# Shaping a nanobody against a Fibrobacter UPF0235 protein

The target is the UPF0235 protein GX267_09580 from Fibrobacter sp., or possibly one domain of it. The site combines several strands, an acidic loop and one face of a helix.

Target sequence: MKNCSIEIRLKPRAKKDQIQLSEDGTLEVSVTSPPVDNKANQHLIKLLADKLDLPKRSLEIIRGEHCRNKVISVEGLSGDEIIQRLKQ

Starting nanobody (VHH), 118 residues: QVQLVESGGGLVQAGGSLRLSCAASGSTSYIITMGWYRQAPGKERELVAAIQFVFDSTYYADSVKGRFTISRDNAKNTVYLQMNSLKPEDTAVYYCAAKTITAFSPYWGQGTQVTVSS

This is the structural model for those sequences.
């Protein structure tokens, strides 16, 4: 069973939704939703699930629920497959 | 795991050029960014240049823009730093770094010394 944990940095209240790499190589996810607990996190999960072509249930925040820096568990893809889908 | 080996450092006169190489081995398919940091004696390590494997973009510190170029050989897991118009303040140990999508901390090479004499 494929499962890969990835580190991301969430940027709420952004001008637009986007997924980028920072200068230091951190995967940054910008969402327009406000930084109130569940709204920005739910938006992060939906945006990332859509980009990776996975159901939302395959992604879970396993660390940093209330922090900018988060660890996301991704079920169903290897690290290689995640990278390939991010390139698309 | 990823191993990084730097080469190409040395002594060069101001105005000269050097080309650094960094060869990556191991689990290289997980790499999302590679870059070069430098550290002069008594100073903190600073990011000099980076190349992103996912979004095909590059970053340069302001102090090296227009003089340094980072590039990648796609057929090899190797990145290069072409350093032109070198200045004495570029003197430092240069470290290759790689970040994977799964690791929280970068992997580091051993460093290669660059010394620019006036």
């Amino acid at each position: 069973m494929k499962n890969c944990s990835i580190e991301i940095r969430l940027k709420p209240r952004a001008k637009k939704d986007q997924i980028q790499l920072s200068e230091d190589g951190t995967l940054e996810v910008s969402v327009t939703s406000p930084p109130v607990d569940n709204k920005a996190n739910q938006h992060l999960i939906k945006l990332l699930a859509d980009k990776l072509d996975l159901p939302k249930r395959s992604l879970e925040i396993i660390r940093g629920e209330h922090c900018r820096n988060k660890v996301i568990s991704v079920e169903g893809l290897s690290g290689d497959e995640i990278i390939q889908r991010l390139k698309q | 795991q990823v191993q990084l080996v730097e080469s190409g450092g040395g002594l060069v006169q101001a105005g000269g050029s050097l080309r650094l190489s960094c060869a990556a081995s191991g689990s290289t398919s997980y790499i999302i960014t590679m870059g070069w940091y430098r550290q002069a004696p008594g100073k903190e390590r600073e990011l000099v240049a980076a190349i992103q494997f996912v979004f095909d973009s590059t970053y340069y510190a302001d102090s090296v823009k227009g003089r340094f170029t980072i590039s990648r050989d796609n057929a090899k897991n190797t990145v290069y730093l072409q350093m032109n118009s070198l200045k004495p303040e570029d003197t430092a140990v240069y470290y290759c770094a790689a970040k994977t999508i799964t690791a929280f901390s970068p992997y580091w090479g051993q460093g290669t010394q660059v010394t620019v004499s006036s």

Numbering is sequential along each chain and follows no antibody scheme. Every complex here is a computed model, so structures and outcomes alike are predictions, not measurements. Each candidate changes the parent sequence, meaning the best binder so far.

## 1. I32W

Binder I32, in CDR1, rests against target L21 and I83. What does I32W do?

Prediction: The modelled interface deteriorates sharply, and the change is dropped. W32 reaches target L21, L27, L86 and the G25 backbone but leaves I83, while binder Y30 and Q52 lose contacts. The large ring probably displaces its neighbours.

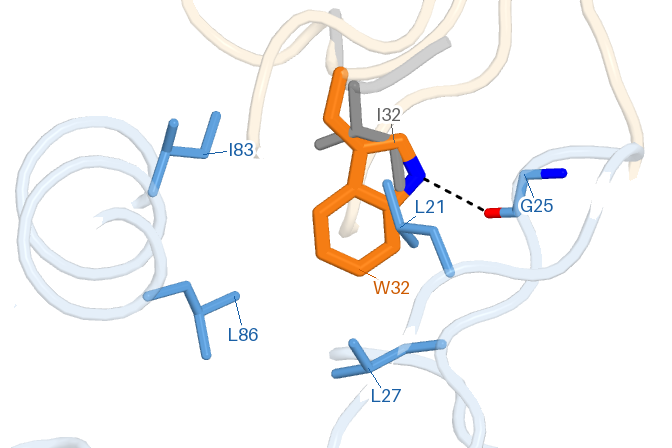
I32W, old side chain gray and new orange, with target L21, G25, L27, I83 and L86 in blue. Only one of the repeated predictions is pictured each time, with dashes for its possible hydrogen bonds; the text counts only contacts that most of the models share.

## 2. I31L, F53I and F55Q

Binder I31 grazes target I83, F53 grazes K87, and F55 covers I19, Q20 and L21. How do I31L, F53I and F55Q fare together?

Prediction: The candidate is inferior by the score and is set aside. L31 and I53 stay marginal, while Q55 hydrogen-bonds to the target's L21 backbone but gives up I19. Lost aromatic packing may be responsible, though no change is isolated.

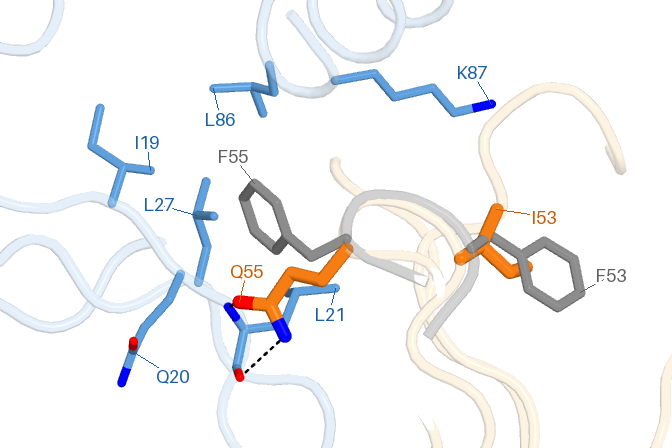
F55Q and F53I beside target I19, Q20, L21 and K87.

## 3. F55L

Binder F55, in CDR2, lies across target strand residues I19, Q20 and L21. What follows from F55L?

Prediction: The modelled interface deteriorates, so F55 stays. L55 only brushes target L21, although binder F104 gains target R63. Hydrophobicity alone seems insufficient where a broad ring can cover the strand.

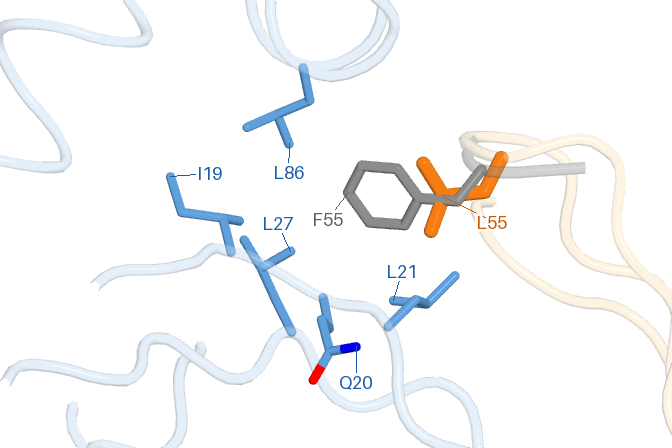
F55L with target I19, Q20 and L21.

## 4. S29N

Binder S29, in CDR1, hydrogen-bonds to target D80. How does S29N compare?

Prediction: The two are about level, and S29 remains. N29 keeps the bond and adds packing against D80, suggesting that either small hydrogen-bond donor suits this carboxylate.

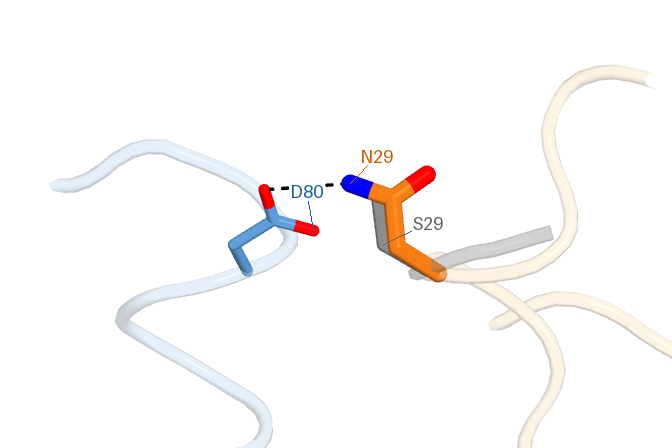
S29N next to target D80.

## 5. Y30A, Y59L and A103S

Binder Y30 contacts target G79 and D80, Y59 contacts E23, and A103 skims E7. What comes of Y30A, Y59L and A103S?

Prediction: The modelled interface is about as good, and the parent sequence stands. A30 bonds to target D80 through its backbone, L59 still meets E23, and S103 stays peripheral. Other contacts shift, but neither tyrosine ring appears essential.

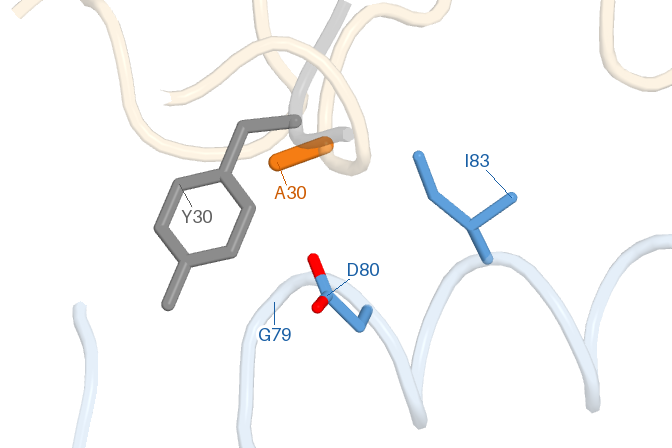
Y30A with target G79, D80 and I83.

## 6. V54F

Binder V54, in CDR2, sits among target L21, L86 and K87. What is the effect of V54F?

Prediction: It is inferior by the score, and valine is retained. F54 adds target I83, but binder F55 loses I19 and binder I101 loses I82. The extra bulk may disturb packing elsewhere.

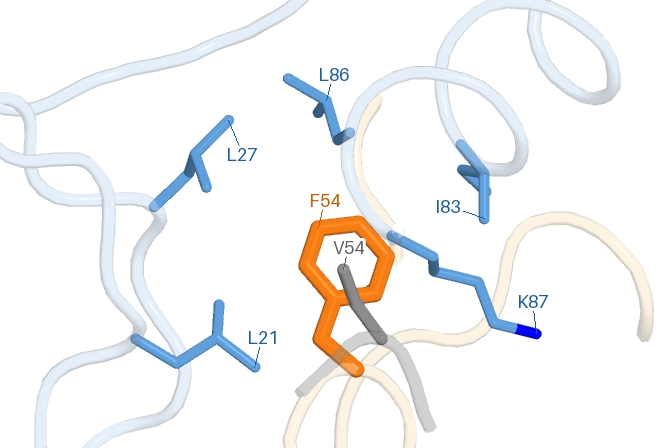
V54F among target L21, I83, L86 and K87.

## 7. Y30H

Binder Y30 leans on target helix residues G79 and D80. How does Y30H fare?

Prediction: The result is essentially a tie, leaving Y30 in place. H30 keeps that packing and hydrogen-bonds to D80, while binder Q52 loses its bond to the target's L21 backbone. Gains and losses may cancel.

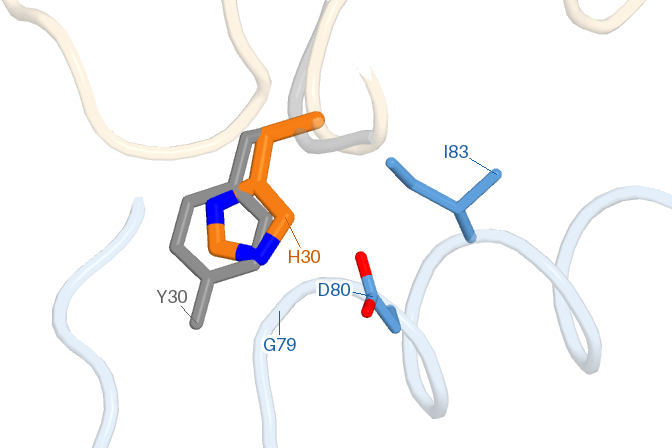
Y30H near target G79, D80 and I83.

## 8. I101M

Binder I101, in CDR3, nestles against target I6, I82 and I83. What happens with I101M?

Prediction: The modelled interface deteriorates, and the change is discarded. M101 adds target G79 and a backbone hydrogen bond with E7, but binder Y30 loses D80 and binder V54 loses L21. The longer, more flexible chain may fit this hydrophobic patch less well.

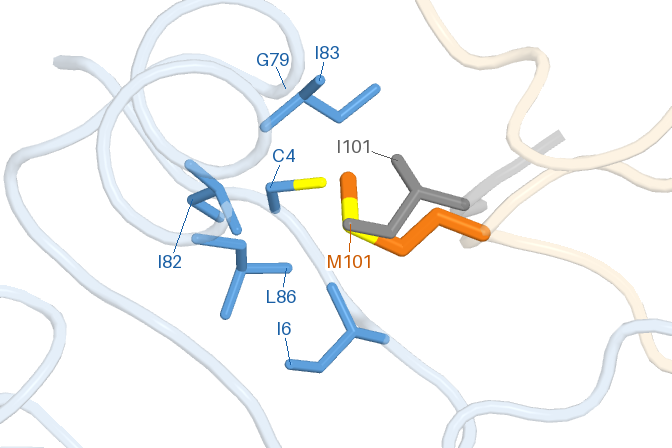
I101M with target I6, G79, I82 and I83.

## 9. I32L

Binder I32 touches target L21 and I83. How does its isomer perform in I32L?

Prediction: The candidate is superior by the score and becomes the parent sequence. L32 touches the same residues, so the contacts do not explain the gain. Branching farther from the backbone may ease the fit.

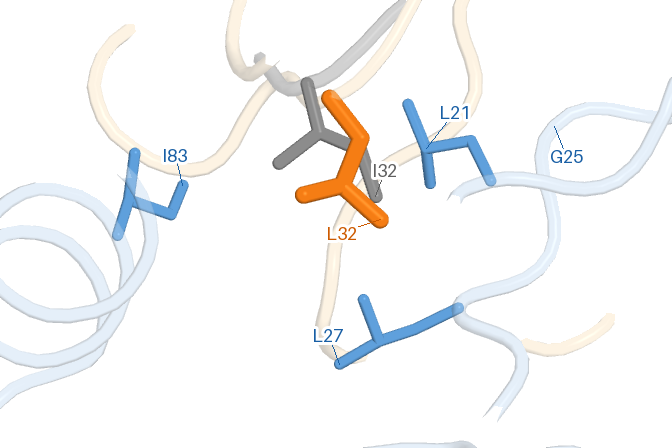
I32L beside target L21, G25, L27 and I83.

## 10. F104L

Binder F104, in CDR3, now lies against target E7 and V71, its backbone hydrogen-bonding to E7. What does F104L bring?

Prediction: The modelled interface holds roughly steady, and the change is not adopted. L104 keeps only the packing against E7, which suggests that the other interactions contribute little.

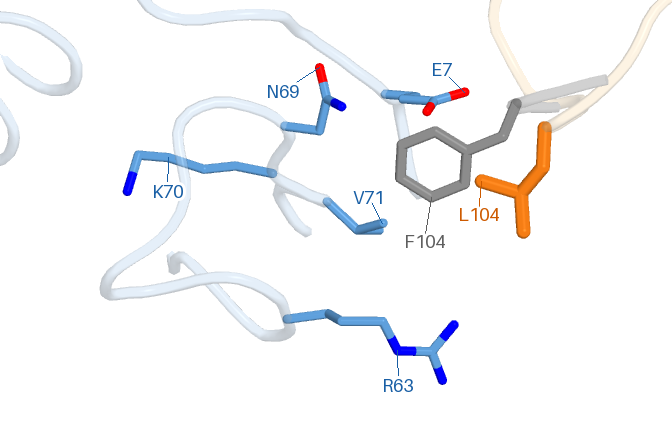
F104L with target E7, R63 and V71.

## 11. F104A

With binder F104 still against target E7 and V71, what does F104A do?

Prediction: The modelled interface improves, and A104 joins the parent sequence. Alanine hardly reaches E7; binder I101 gains target L27, and binder K99 loses its bond to T26. Since leucine brought no gain, a much smaller residue may be what lets CDR3 settle.

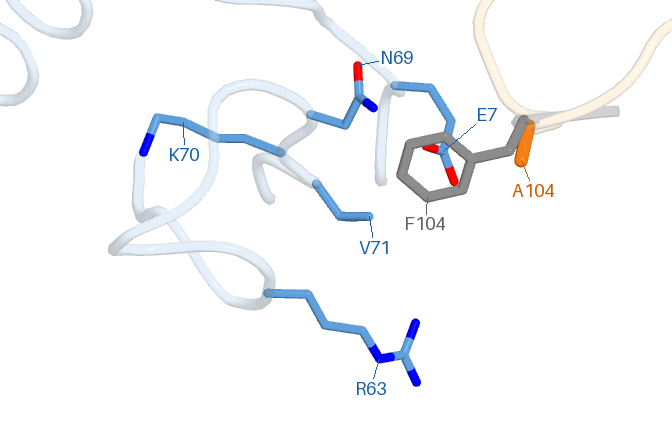
F104A with target E7, R63 and V71.

## 12. Y30L, K99R and I101L

Binder Y30 meets target G79 and D80, and K99 meets G25. Binder I101 contacts I6, L27 and I83 and shares a backbone bond with E7. What results from Y30L, K99R and I101L?

Prediction: The combination is superior by the score, and all three carry forward. L30 keeps target G79, while R99 lies along G25 and T26 and bonds to the D24 backbone. L101 contacts I6, G79, I82 and I83 and retains the E7 bond. Arginine's reach and leucine's shape may both help, but their effects cannot be separated.

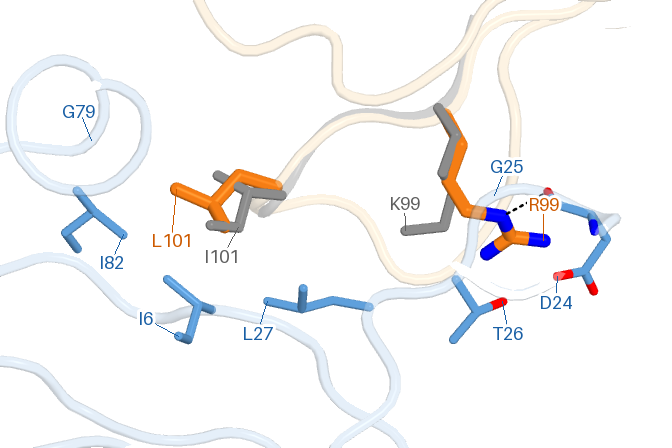
I101L and K99R with target I6, D24, G25, T26, G79 and I82.

## 13. V54Y, L101H and A104R

Binder V54 touches target L86 and K87, L101 occupies the patch around I6, I82 and I83, and A104 grazes E7. How do V54Y, L101H and A104R fare?

Prediction: The candidate is far inferior by the score and is rejected. It cannot be placed reliably on the target, so its contacts are unknown. Polar histidine in a hydrophobic patch is one plausible cause, and added bulk at 54 and 104 is another.

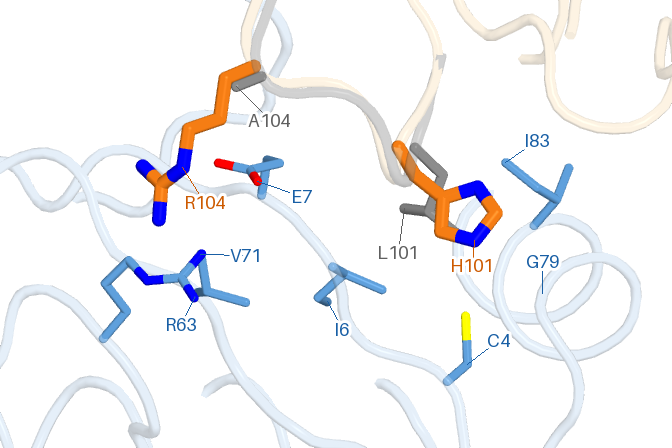
L101H and A104R, laid onto the parent sequence's pose, with target I6, E7, V71 and I83.

## 14. S29R, L30V and T102Q

Binder S29 bonds to target D80, L30 touches G79, and T102 skims C4, S5 and E7. What follows from S29R, L30V and T102Q?

Prediction: The modelled interface deteriorates greatly, and none is kept. V30 spreads onto target D80 and I83, and Q102 meets C4, but R29 finds no stable partner. Binder V54 loses L86 and K87, and F55 loses I19. The binder may shift as a whole, and an opposite charge near D80 does not guarantee a salt bridge.

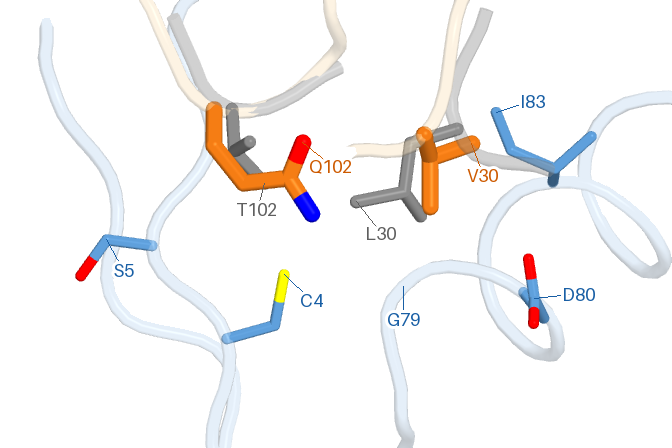
L30V and T102Q with target C4, G79, D80 and I83.

## 15. Y59R

Binder Y59, in CDR2, rests on target loop residue E23. What does Y59R do?

Prediction: The score scarcely moves, and tyrosine stays. R59 rests on E23 without forming a salt bridge, so this position seems tolerant of quite different side chains.

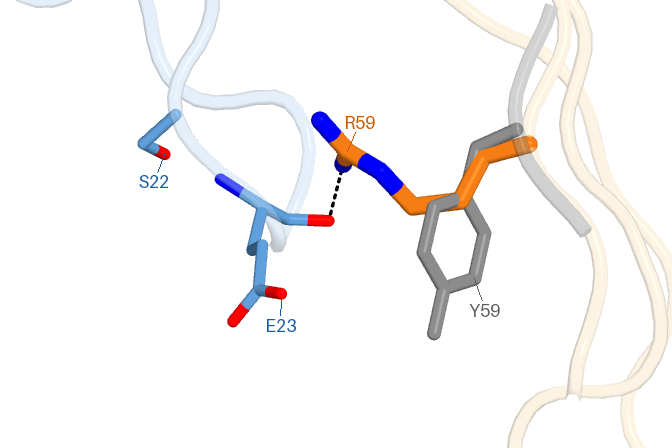
Y59R beside target S22 and E23.

## 16. F53D, L101V and T102Y

Binder F53 brushes target K87, L101 contacts I6, G79, I82 and I83 and bonds to E7, and T102 skims C4, S5 and E7. What comes of F53D, L101V and T102Y?

Prediction: This set is much inferior by the score, and the parent sequence stands. D53 makes no lasting contact, and V101 loses target I6 and the E7 bond. Y102 reaches C4 and G79, and binder R99 gains a salt bridge with E7, without rescuing the candidate. Valine may be too short to span strand and helix, though the other changes could share the blame.

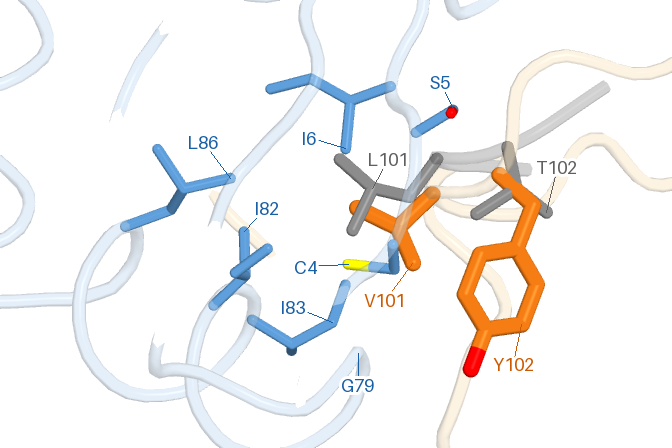
L101V and T102Y with target C4, I6, G79, I82 and I83.

## 17. T33A, Q52K and S57G

Binder T33 touches target G25, Q52 touches L21, and S57 has no consistent partner. How do T33A, Q52K and S57G perform?

Prediction: The modelled interface improves, and all three enter the parent sequence. K52 keeps target L21 and hydrogen-bonds to Q20, A33 makes only faint contact, and G57 remains free. Binder R99 gains a bond to T26. Lysine's reach or the room left by smaller residues could explain the gain.

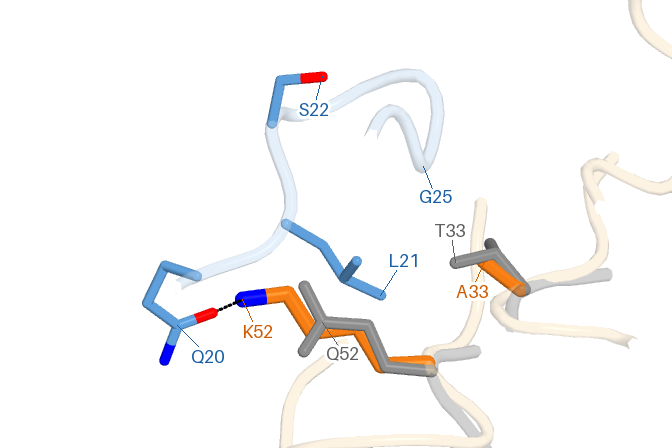
Q52K and T33A with target Q20, L21, S22 and G25.

## 18. L30G, L32Y and T102S

Binder L30 meets target G79, L32 meets L21, and T102 lightly touches C4, S5 and E7. What happens with L30G, L32Y and T102S?

Prediction: The modelled interface deteriorates severely, and the changes are dropped. G30 bonds to target D80 through its backbone, S102 stays marginal, and Y32 adds I83 and a bond to the G25 backbone. Binder L47 loses E23, and K52 loses Q20. The resemblance to I32W suggests crowding at 32, although that change is not isolated here.

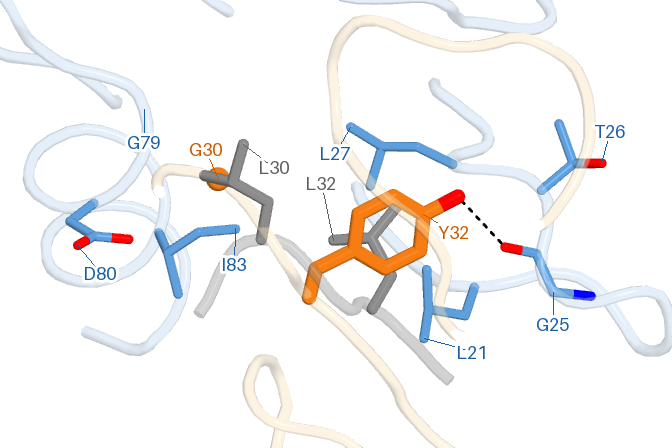
L32Y and L30G with target L21, G25, G79, D80 and I83.

## 19. V54Y

Binder V54 now lies against target helix residues I83, L86 and K87. What does V54Y do alone?

Prediction: It is inferior by the score, so V54 remains. Y54 loses target L86, binder F55 leaves I19 and Q20, and binder K52 trades its Q20 bond for one to the L21 backbone. As with V54F, a ring here seems to push its neighbour off the strand.

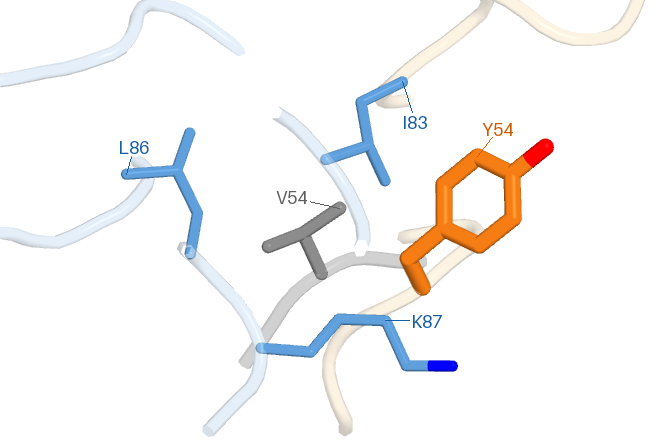
V54Y against target I83, L86 and K87.

## What the target wants

The best design is candidate 17, carrying Y30L, I32L, T33A, Q52K, S57G, K99R, I101L and F104A. It is far superior to the start by the score, and its interface is predicted with confidence.

Final sequence: QVQLVESGGGLVQAGGSLRLSCAASGSTSLILAMGWYRQAPGKERELVAAIKFVFDGTYYADSVKGRFTISRDNAKNTVYLQMNSLKPEDTAVYYCAARTLTAASPYWGQGTQVTVSS

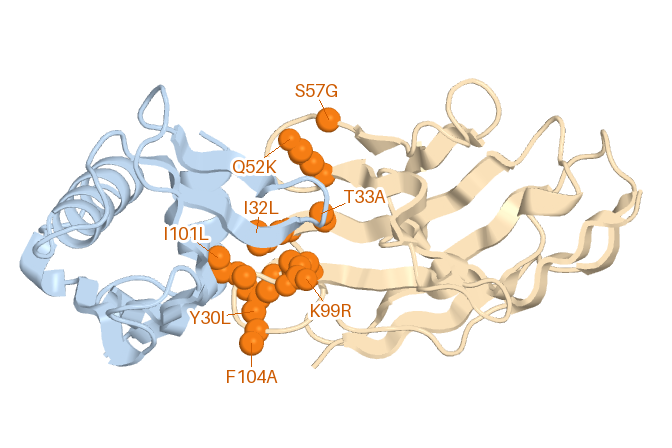
The final complex, target pale blue and binder pale orange, with side chains that differ from the start as orange spheres.

The predictions favor a hydrophobic core of closely matched shapes: binder L32 on target L21, compact V54 on the helix at I83, L86 and K87, and aromatic F55 across I19, Q20, L21 and L27. Binder L101 links target I6 to the helix while its backbone pairs with E7.

Around that core, they favor hydrogen-bond donors: a small one at binder 29 for target D80, lysine at 52 for Q20, and arginine at 99 for T26 and a salt bridge with D24. The support for K52, R99 and L101 comes from combined changes. Alanine is preferred at binder 104, while 30 and 59 appear more permissive.

The predictions argue against aromatic bulk at binder 32 or 54, removing the ring at 55, and methionine at 101, with weaker evidence against histidine or valine there. A change that adds local contacts often fares worse when it unseats the packing around it.